Researcher: An arginine on a strand of the target, the curli assembly component CsgE, meets both chains of this antibody Fv.

The target is: MSRALLAVVALCCALGSHARAGEDEIMGFIVDSTISHIGREFYRSFSDRLRDTSKLDFNLVVRERPDARWGSLVWVEYERNVVYRQFLRPNTSQLQDEARAAADLVLEAIAQQKLQRLLQDTHDLERDEI

The starting design is: VH: QVQLQESGPGLVKPSETLSLTCTVSGFSLKSNDVHWVRQAPGKGLEWLGVIYHRGTPFYNTPFTSRLTISVDTSKNQFSLKLSSVTAADTAVYYCAREYWPVIEHWGQGTLVTVSS VL: EIVLTQSPDFQSVTPKEKVTITCRASQSVGNFLHWYQQKPDQSPKLLIKHASKLQSGIPSRFSGSGSGTDFTLTINSLEAEDAATYYCQQDLVPWDTFGQGTKLEIK

The two are predicted to dock like this:
Amino acid sequence: MSRALLAVVALCCALGSHARAGEDEIMGFIVDSTISHIGREFYRSFSDRLRDTSKLDFNLVVRERPDARWGSLVWVEYERNVVYRQFLRPNTSQLQDEARAAADLVLEAIAQQKLQRLLQDTHDLERDEI
Amino acid sequence: QVQLQESGPGLVKPSETLSLTCTVSGFSLKSNDVHWVRQAPGKGLEWLGVIYHRGTPFYNTPFTSRLTISVDTSKNQFSLKLSSVTAADTAVYYCAREYWPVIEHWGQGTLVTVSS
Amino acid sequence: EIVLTQSPDFQSVTPKEKVTITCRASQSVGNFLHWYQQKPDQSPKLLIKHASKLQSGIPSRFSGSGSGTDFTLTINSLEAEDAATYYCQQDLVPWDTFGQGTKLEIK
Repeated sequence: MSRALLAVVALCCALGSHARAGEDEIMGFIVDSTISHIGREFYRSFSDRLRDTSKLDFNLVVRERPDARWGSLVWVEYERNVVYRQFLRPNTSQLQDEARAAADLVLEAIAQQKLQRLLQDTHDLERDEI
Repeated sequence: QVQLQESGPGLVKPSETLSLTCTVSGFSLKSNDVHWVRQAPGKGLEWLGVIYHRGTPFYNTPFTSRLTISVDTSKNQFSLKLSSVTAADTAVYYCAREYWPVIEHWGQGTLVTVSS
Repeated sequence: EIVLTQSPDFQSVTPKEKVTITCRASQSVGNFLHWYQQKPDQSPKLLIKHASKLQSGIPSRFSGSGSGTDFTLTINSLEAEDAATYYCQQDLVPWDTFGQGTKLEIK
């Protein structure tokens, strides 16, 4: 899994500390795959909210499919899962609020998926059939 | 436990307005989208529209002039109004919850018959 | 508008058989394709989300595959309770659309 090009600066800072915790932590990143001005404004508010409200210890991709009739479909991928999807209408005055709500929903989805993984990993460590 | 329940009159006269309510429990209307889907007897599923958790509706194209979807968060209710109904609007009507971001939980459905 | 065309419309099946249902989209929907099961007089039930992700609580004999325009739902060893109508659904573009349905009946 290579996030190396986008995370090089964060990795360099972690290596400089040489602490076991700091060296092993790689800050996640939020890939901007948006196209339109509306999509980029969503991305900015979304990513700012995540930086303000989380440790950003996950990787996300924000994608957009513009539609001339309906505005833009925007969705967020966490690993191989879509965890948020919404149409952004042209001229919405609430884009900032929508992006912040999306960030909060995505954080909840990530937390639930991490919990599910932890429960599965515990079962796998036992090795026995249940 | 997530539950959705449709309610409303089972019989509506042609040219009148069909009005349904979906009462929900077990989830927040502020963070979930609700869809309306119908199914004519012996036919397939037909998507009618959605109301996003922030109150913006989207309607399927054939219904844009006749359909209104709304929400009342103080009553945990979603509403559907379909004006100028005909016999072609006879169907079982479902409300359904979208959760991260797929329609996942469905109500039991309510049959509405449009007949003189 | 995206039209979803399922095949077959109807299939009479024997328990323990492998059953395959296809869904073809008139244009690419990426992986925004979901499968539902509906038994007589019941509400639809989500089986597969985003083409291949099995919904919690659904038996592992169900699986989904495909991307773009061609999708497949597979039941590896049919059980009698799997007699139902199956629908694909897309939500990539506004107004979600459903396929016309595939009815499975037990022989």

Modeller: That is Arg85, salt-bridged to HC Glu98 and LC Asp91. HC and LC mark the heavy and light chains, unmarked residues are the target's, and numbering is sequential along each chain. All structures and binding effects here are computed, not measured.

Researcher: Is threonine in place of LC His50, with tryptophan in place of LC Pro94, favourable?

Modeller: No, it is predicted to be very unfavourable. The histidine rests against Val82 and the proline against Trp70 and Phe87. The variant has no reliable pose, and neither mutation can be singled out.

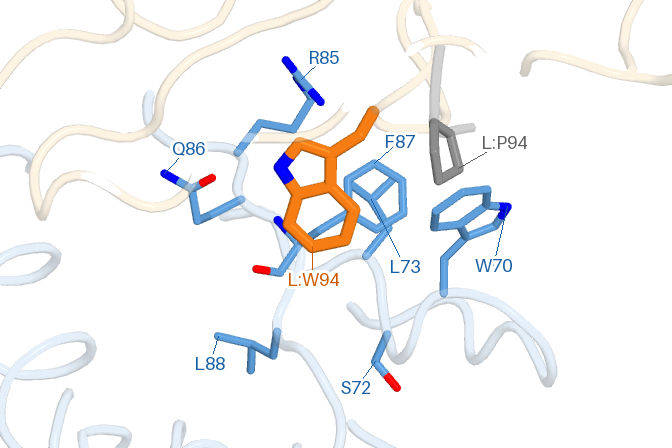
Tryptophan (orange) in place of LC Pro94 (gray), overlaid on the parent's pose near target Trp70 and Phe87 (blue). Here and below, any dashes link polar atoms that lie close in one sampled model; only those that persist from model to model count as bonds in the text.

Researcher: What would alanine in place of HC Pro57 and proline in place of LC Leu92 do to binding?

Modeller: Probably weaken it greatly. In the parent, the best design so far, HC Pro57's backbone hydrogen-bonds to Arg89 and LC Leu92 touches Arg65. No dependable pose emerges, perhaps because moving prolines reshapes the loops.

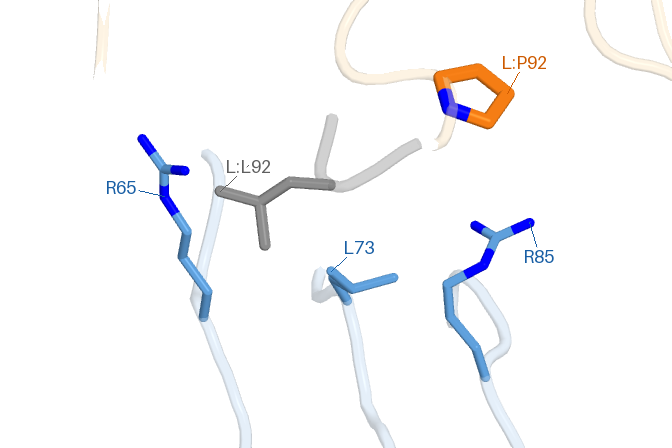
Proline in place of LC Leu92, overlaid on the parent's pose near Arg65 and Leu73.

Researcher: How would asparagine in place of HC Pro101 fare?

Modeller: Likely worse than the parent. This CDR-H3 proline lies along the strand from Val82 to Arg85. The variant cannot be placed confidently, but a polar amide may suit that largely nonpolar patch poorly.

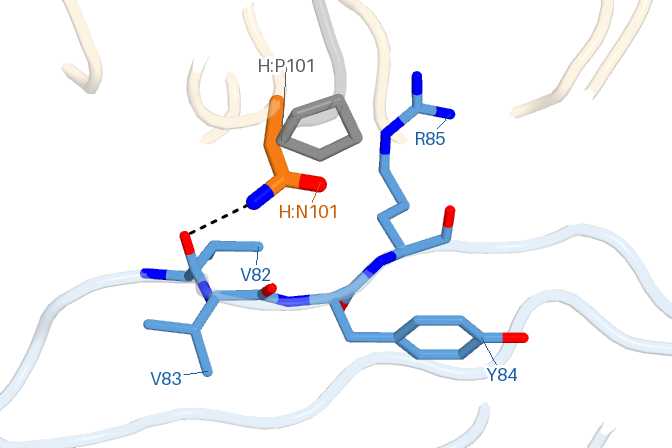
Asparagine in place of HC Pro101, beside Val82 through Arg85.

Researcher: Is binding impaired by glutamine in place of LC Trp95?

Modeller: No, it is predicted to improve, and this becomes the parent. Both side chains touch Trp70, and LC Val93 now joins them. Less bulk may let CDR-L3 settle around that ring.

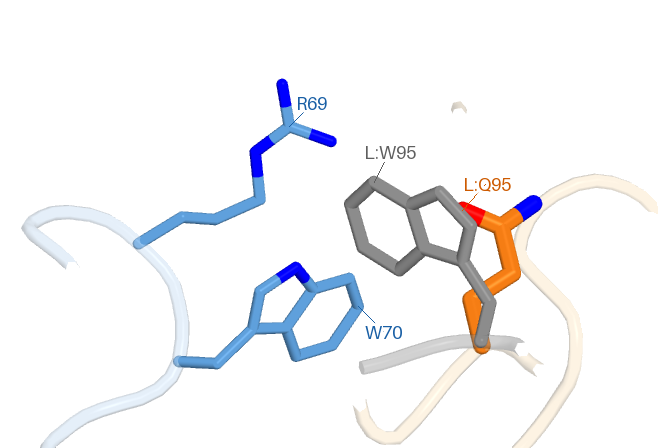
Glutamine in place of LC Trp95, near Arg69 and Trp70.

Researcher: Is tyrosine in place of LC Lys53 favourable?

Modeller: No, the prediction is unfavourable. The CDR-L2 lysine only grazes Arg80 and Asn81, whereas tyrosine lies against Asn81. These contacts don't explain the loss.

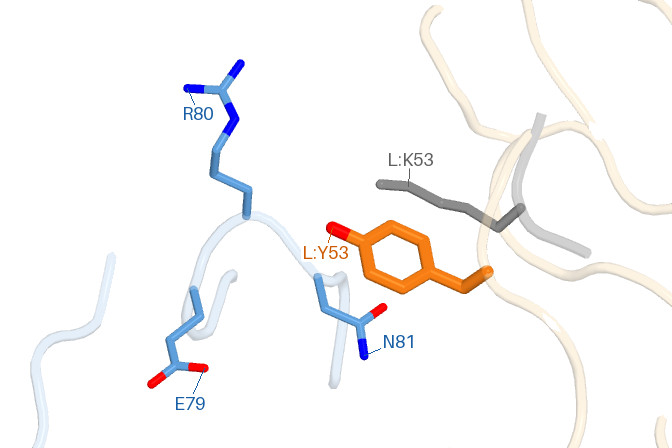
Tyrosine in place of LC Lys53, near Arg80 and Asn81.

Researcher: What do you expect from glutamine in place of HC Pro101?

Modeller: Much weaker predicted binding. Glutamine keeps the strand contacts and adds hydrogen bonds to the Val83 and Arg85 backbone, while HC Ser31 loses Leu105. Those bonds may not repay burying a larger, polar group.

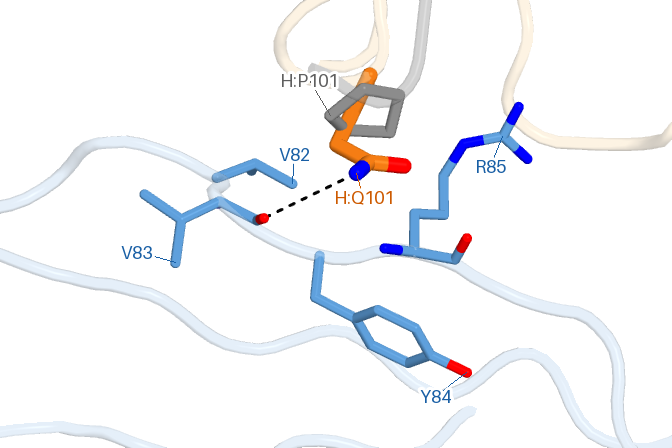
Glutamine in place of HC Pro101, beside Val82 through Arg85.

Researcher: How would asparagine in place of HC Arg54 compare?

Modeller: Likely on par, so the parent stays. In this parent, the arginine only skims Gln94, Asp97 and Glu98, and asparagine skims Gln94, so little seems at stake.

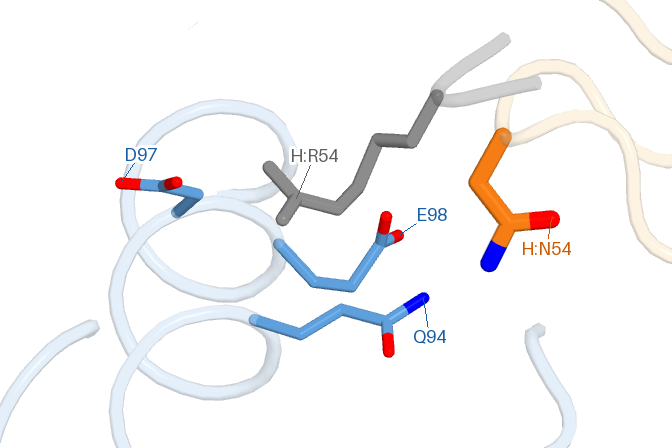
Asparagine in place of HC Arg54, near Gln94, Asp97 and Glu98.

Researcher: Do glutamates in place of LC Asp91 and LC Val93 impair binding?

Modeller: Yes, as modelled. The Arg85 salt bridge survives, but LC position 93 trades its Trp70 contact for a possibly repulsive approach to Asp67. CDR-H3 contacts also rearrange, and neither mutation is isolated.

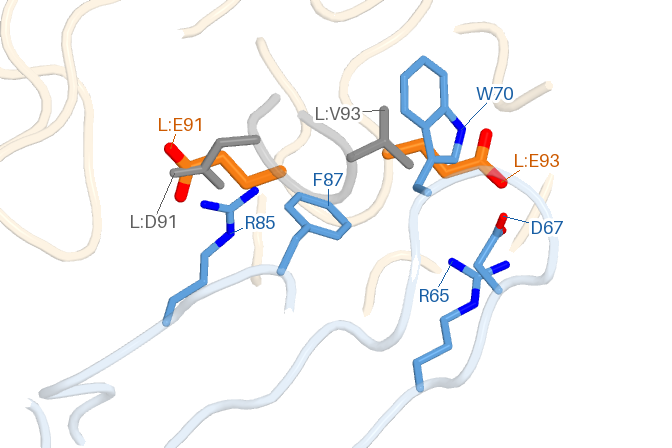
Glutamates in place of LC Asp91 and LC Val93, near Asp67, Trp70 and Arg85.

Researcher: Is tryptophan in place of LC His50, with tyrosine in place of LC Val93, favourable?

Modeller: No, it is computed to be unfavourable. Tryptophan still meets Val82, but tyrosine touches Arg65 instead of Trp70, and Leu73 passes from LC Phe32 to LC Leu92. Either larger ring might disturb the fit.

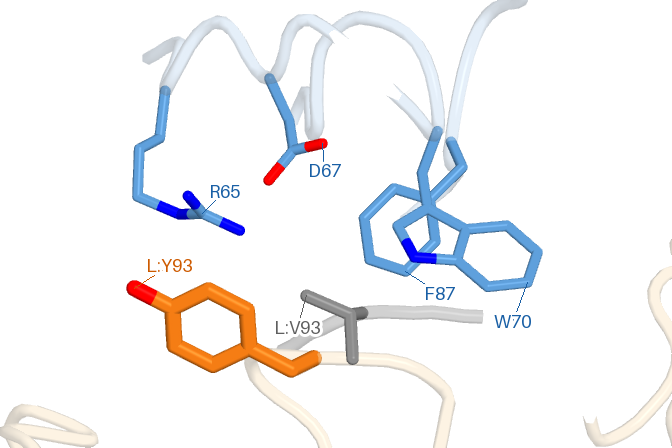
Tyrosine in place of LC Val93, near Arg65 and Trp70.

Researcher: What would aspartate in place of HC Glu98 do?

Modeller: Probably nothing, so the parent stays. The shorter acid loses the Arg85 salt bridge, and HC Trp100 moves from Ala109 and Gln112 to Tyr84 and Leu105. LC Asp91 may be partner enough for Arg85.

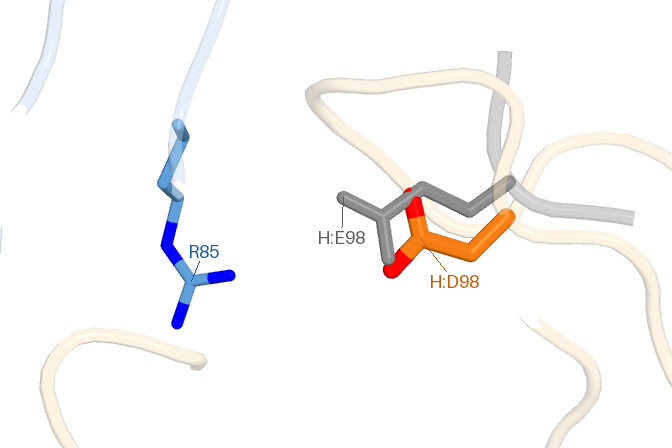
Aspartate in place of HC Glu98, near Arg85.

Researcher: Were the binder to carry leucine in place of LC Val93 and tyrosine in place of LC Pro94, how would it fare?

Modeller: Likely far worse. Both original residues touch Trp70, and the proline also meets Phe87. Without a trustworthy pose, crowding or an altered loop is only a guess.

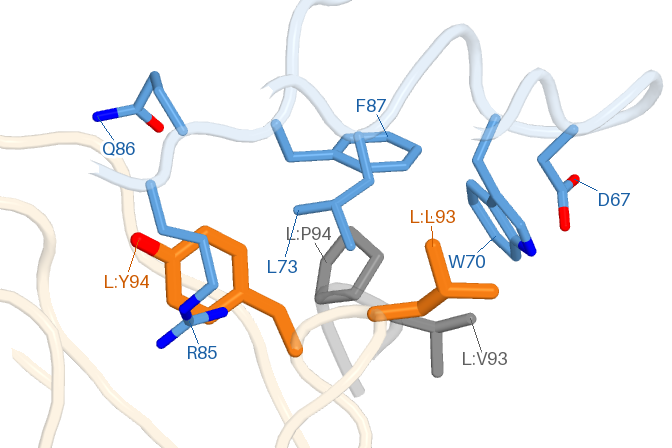
Leucine and tyrosine in place of LC Val93 and LC Pro94, near Trp70 and Phe87.

Researcher: Is binding impaired by arginine in place of HC His53 and phenylalanine in place of LC Leu92?

Modeller: Not at all; predicted binding is greatly enhanced, and both carry forward. Where histidine has no stable contact, arginine forms a salt bridge with Glu98 and lies against Leu105. Phenylalanine keeps Arg65 and adds nonpolar Leu73. The pose shifts, with HC Arg54 bonding to Asp97's backbone and HC Phe58 leaving Arg89. Charge pairing, fuller packing or both could be responsible.

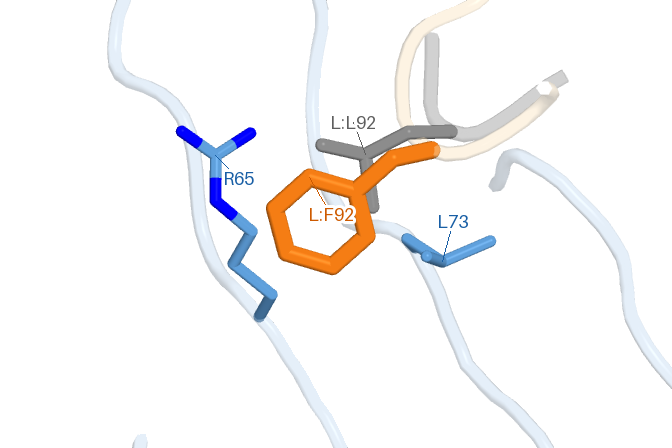
Phenylalanine in place of LC Leu92, near Arg65 and Leu73.

Researcher: Is alanine in place of HC Pro101 favourable?

Modeller: It is predicted to be neutral, so proline stays. In a shifted pose, alanine keeps Val82 and Arg85 but loses Val83 and Tyr84. Given both amides' results, being small and nonpolar seems to matter more than the ring.

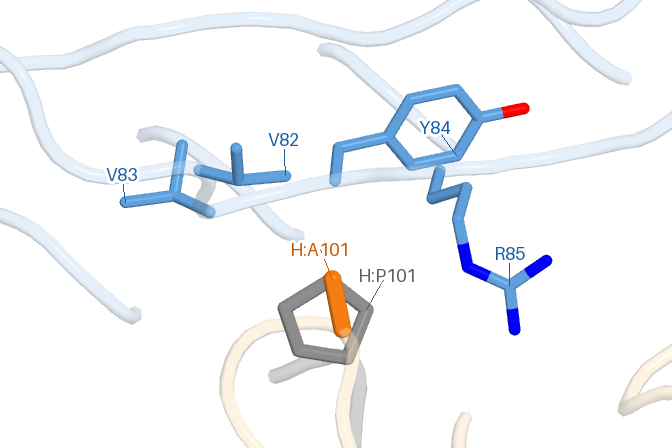
Alanine in place of HC Pro101, beside Val82 through Arg85.

Researcher: What would alanine in place of LC Lys53 and methionine in place of LC Phe92 do to binding?

Modeller: I expect them to weaken it. Alanine loses the hydrogen bond that lysine now makes to Arg80's backbone. Methionine keeps Arg65 and Leu73, though perhaps less snugly than a rigid ring. Either could contribute.

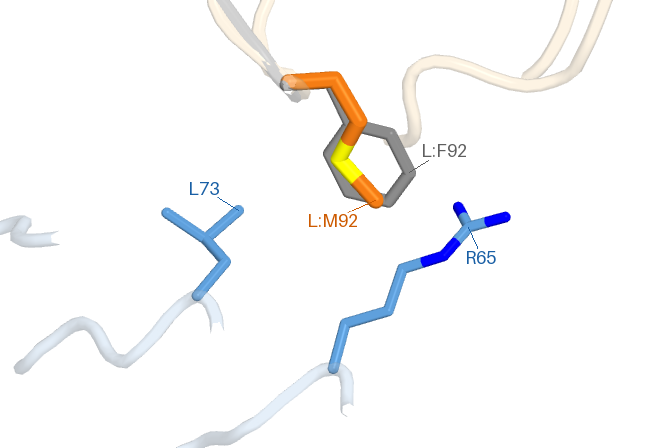
Methionine in place of LC Phe92, near Arg65 and Leu73.

Researcher: How would asparagine in place of HC Arg54 fare alongside glutamate in place of HC Tyr99?

Modeller: Likely worse than the parent. Here the arginine bonds to Asp97's backbone and pairs with Glu98; asparagine does neither, and the pose shifts. HC position 99 only brushes Gln112 either way. Losing positive charge beside an acidic helix may hurt, but the glutamate could too.

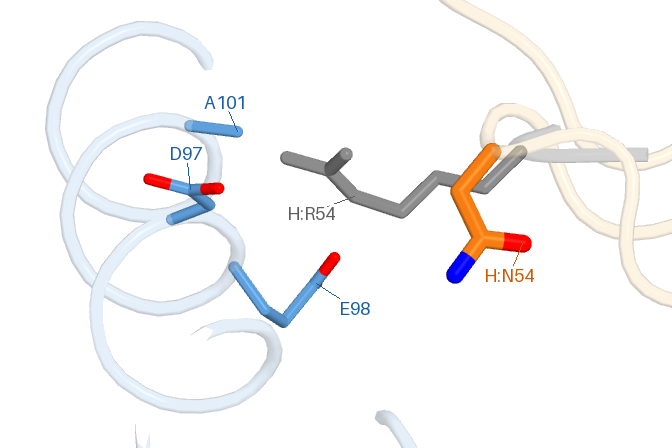
Asparagine in place of HC Arg54, near Asp97 and Glu98.

Researcher: Does tyrosine in place of LC Phe32 impair binding?

Modeller: Yes, severely, in the prediction. This CDR-L1 ring nestles among Leu73, Trp75 and Arg85. There may be no room for a hydroxyl, though the variant's pose is too uncertain to tell.

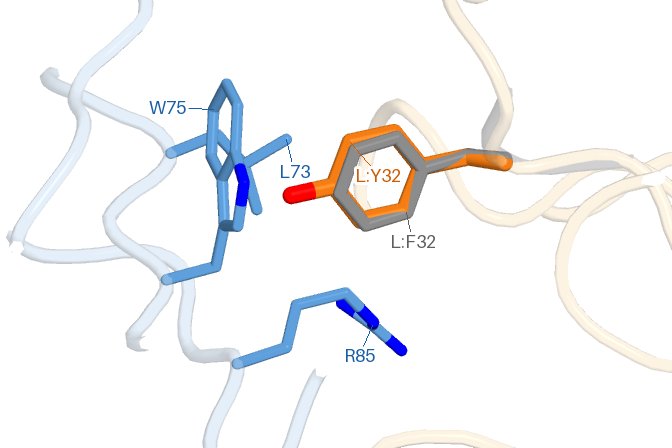
Tyrosine in place of LC Phe32, overlaid on the parent's pose near Leu73, Trp75 and Arg85.

Researcher: Is aspartate in place of HC Trp100, with glycine in place of LC Val93, favourable?

Modeller: Yes, it is predicted to be favourable, and both are kept. Tryptophan's contacts with Ala109 and Gln112 go, as does valine's with Trp70, and the replacements hardly reach the target. But the pose shifts: HC Asp33 hydrogen-bonds to Gln86, and HC Tyr52 meets Phe87 and bonds to its backbone. Smaller side chains may permit this reseating, though neither earns the credit alone.

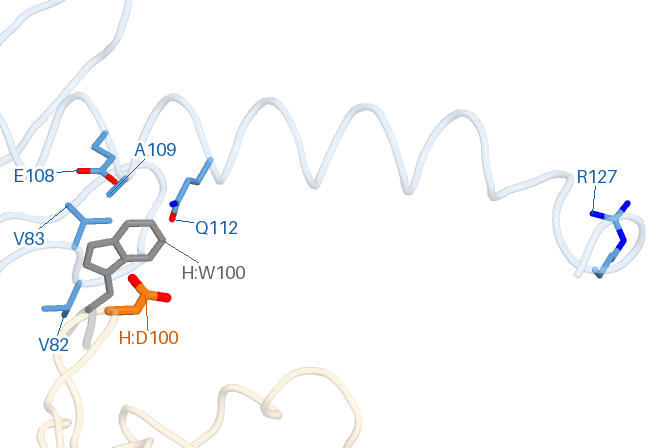
Aspartate in place of HC Trp100, with Val82, Val83, Ala109 and Gln112.

Researcher: Which variant ranks highest overall?

Modeller: That last one, predicted to bind far better than the start. It carries HC Arg53 and HC Asp100 with LC Phe92, LC Gly93 and LC Gln95.

Its sequence is: VH: QVQLQESGPGLVKPSETLSLTCTVSGFSLKSNDVHWVRQAPGKGLEWLGVIYRRGTPFYNTPFTSRLTISVDTSKNQFSLKLSSVTAADTAVYYCAREYDPVIEHWGQGTLVTVSS VL: EIVLTQSPDFQSVTPKEKVTITCRASQSVGNFLHWYQQKPDQSPKLLIKHASKLQSGIPSRFSGSGSGTDFTLTINSLEAEDAATYYCQQDFGPQDTFGQGTKLEIK

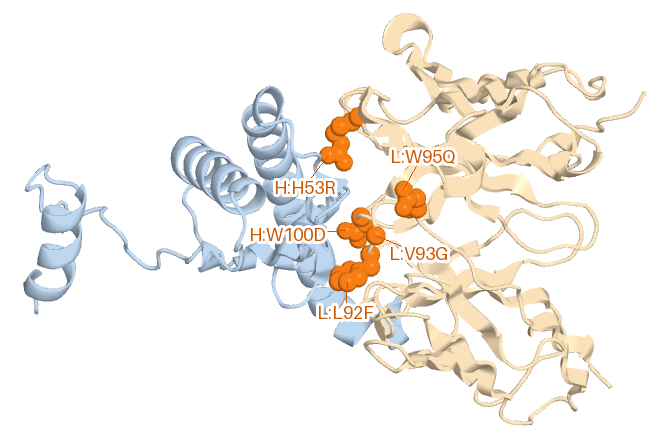
The final complex, with the target pale blue, the binder pale orange and side chains that differ from the start as orange spheres.

Researcher: What does this target want from a binder?

Modeller: The predictions favour a close fit around Arg85 and its neighbouring strands: an acid at LC 91, phenylalanine at LC 32 and a small nonpolar residue at HC 101. LC Pro94 covers Trp70 and Phe87, while HC Asp33 and HC Tyr52 supply hydrogen bonds at Gln86 and Phe87. Arginine at HC 53, joining HC Arg54 at the acidic helix, and phenylalanine at LC 92, against Arg65 and Leu73, are favoured as a pair.

They disfavour amides at HC 101 and tyrosine at LC 32 or LC 53, and prefer glutamine to tryptophan at LC 95. On the weaker evidence of paired mutations, they also favour keeping LC His50 and avoiding an acid near Asp67 or extra bulk at LC 93 and LC 94.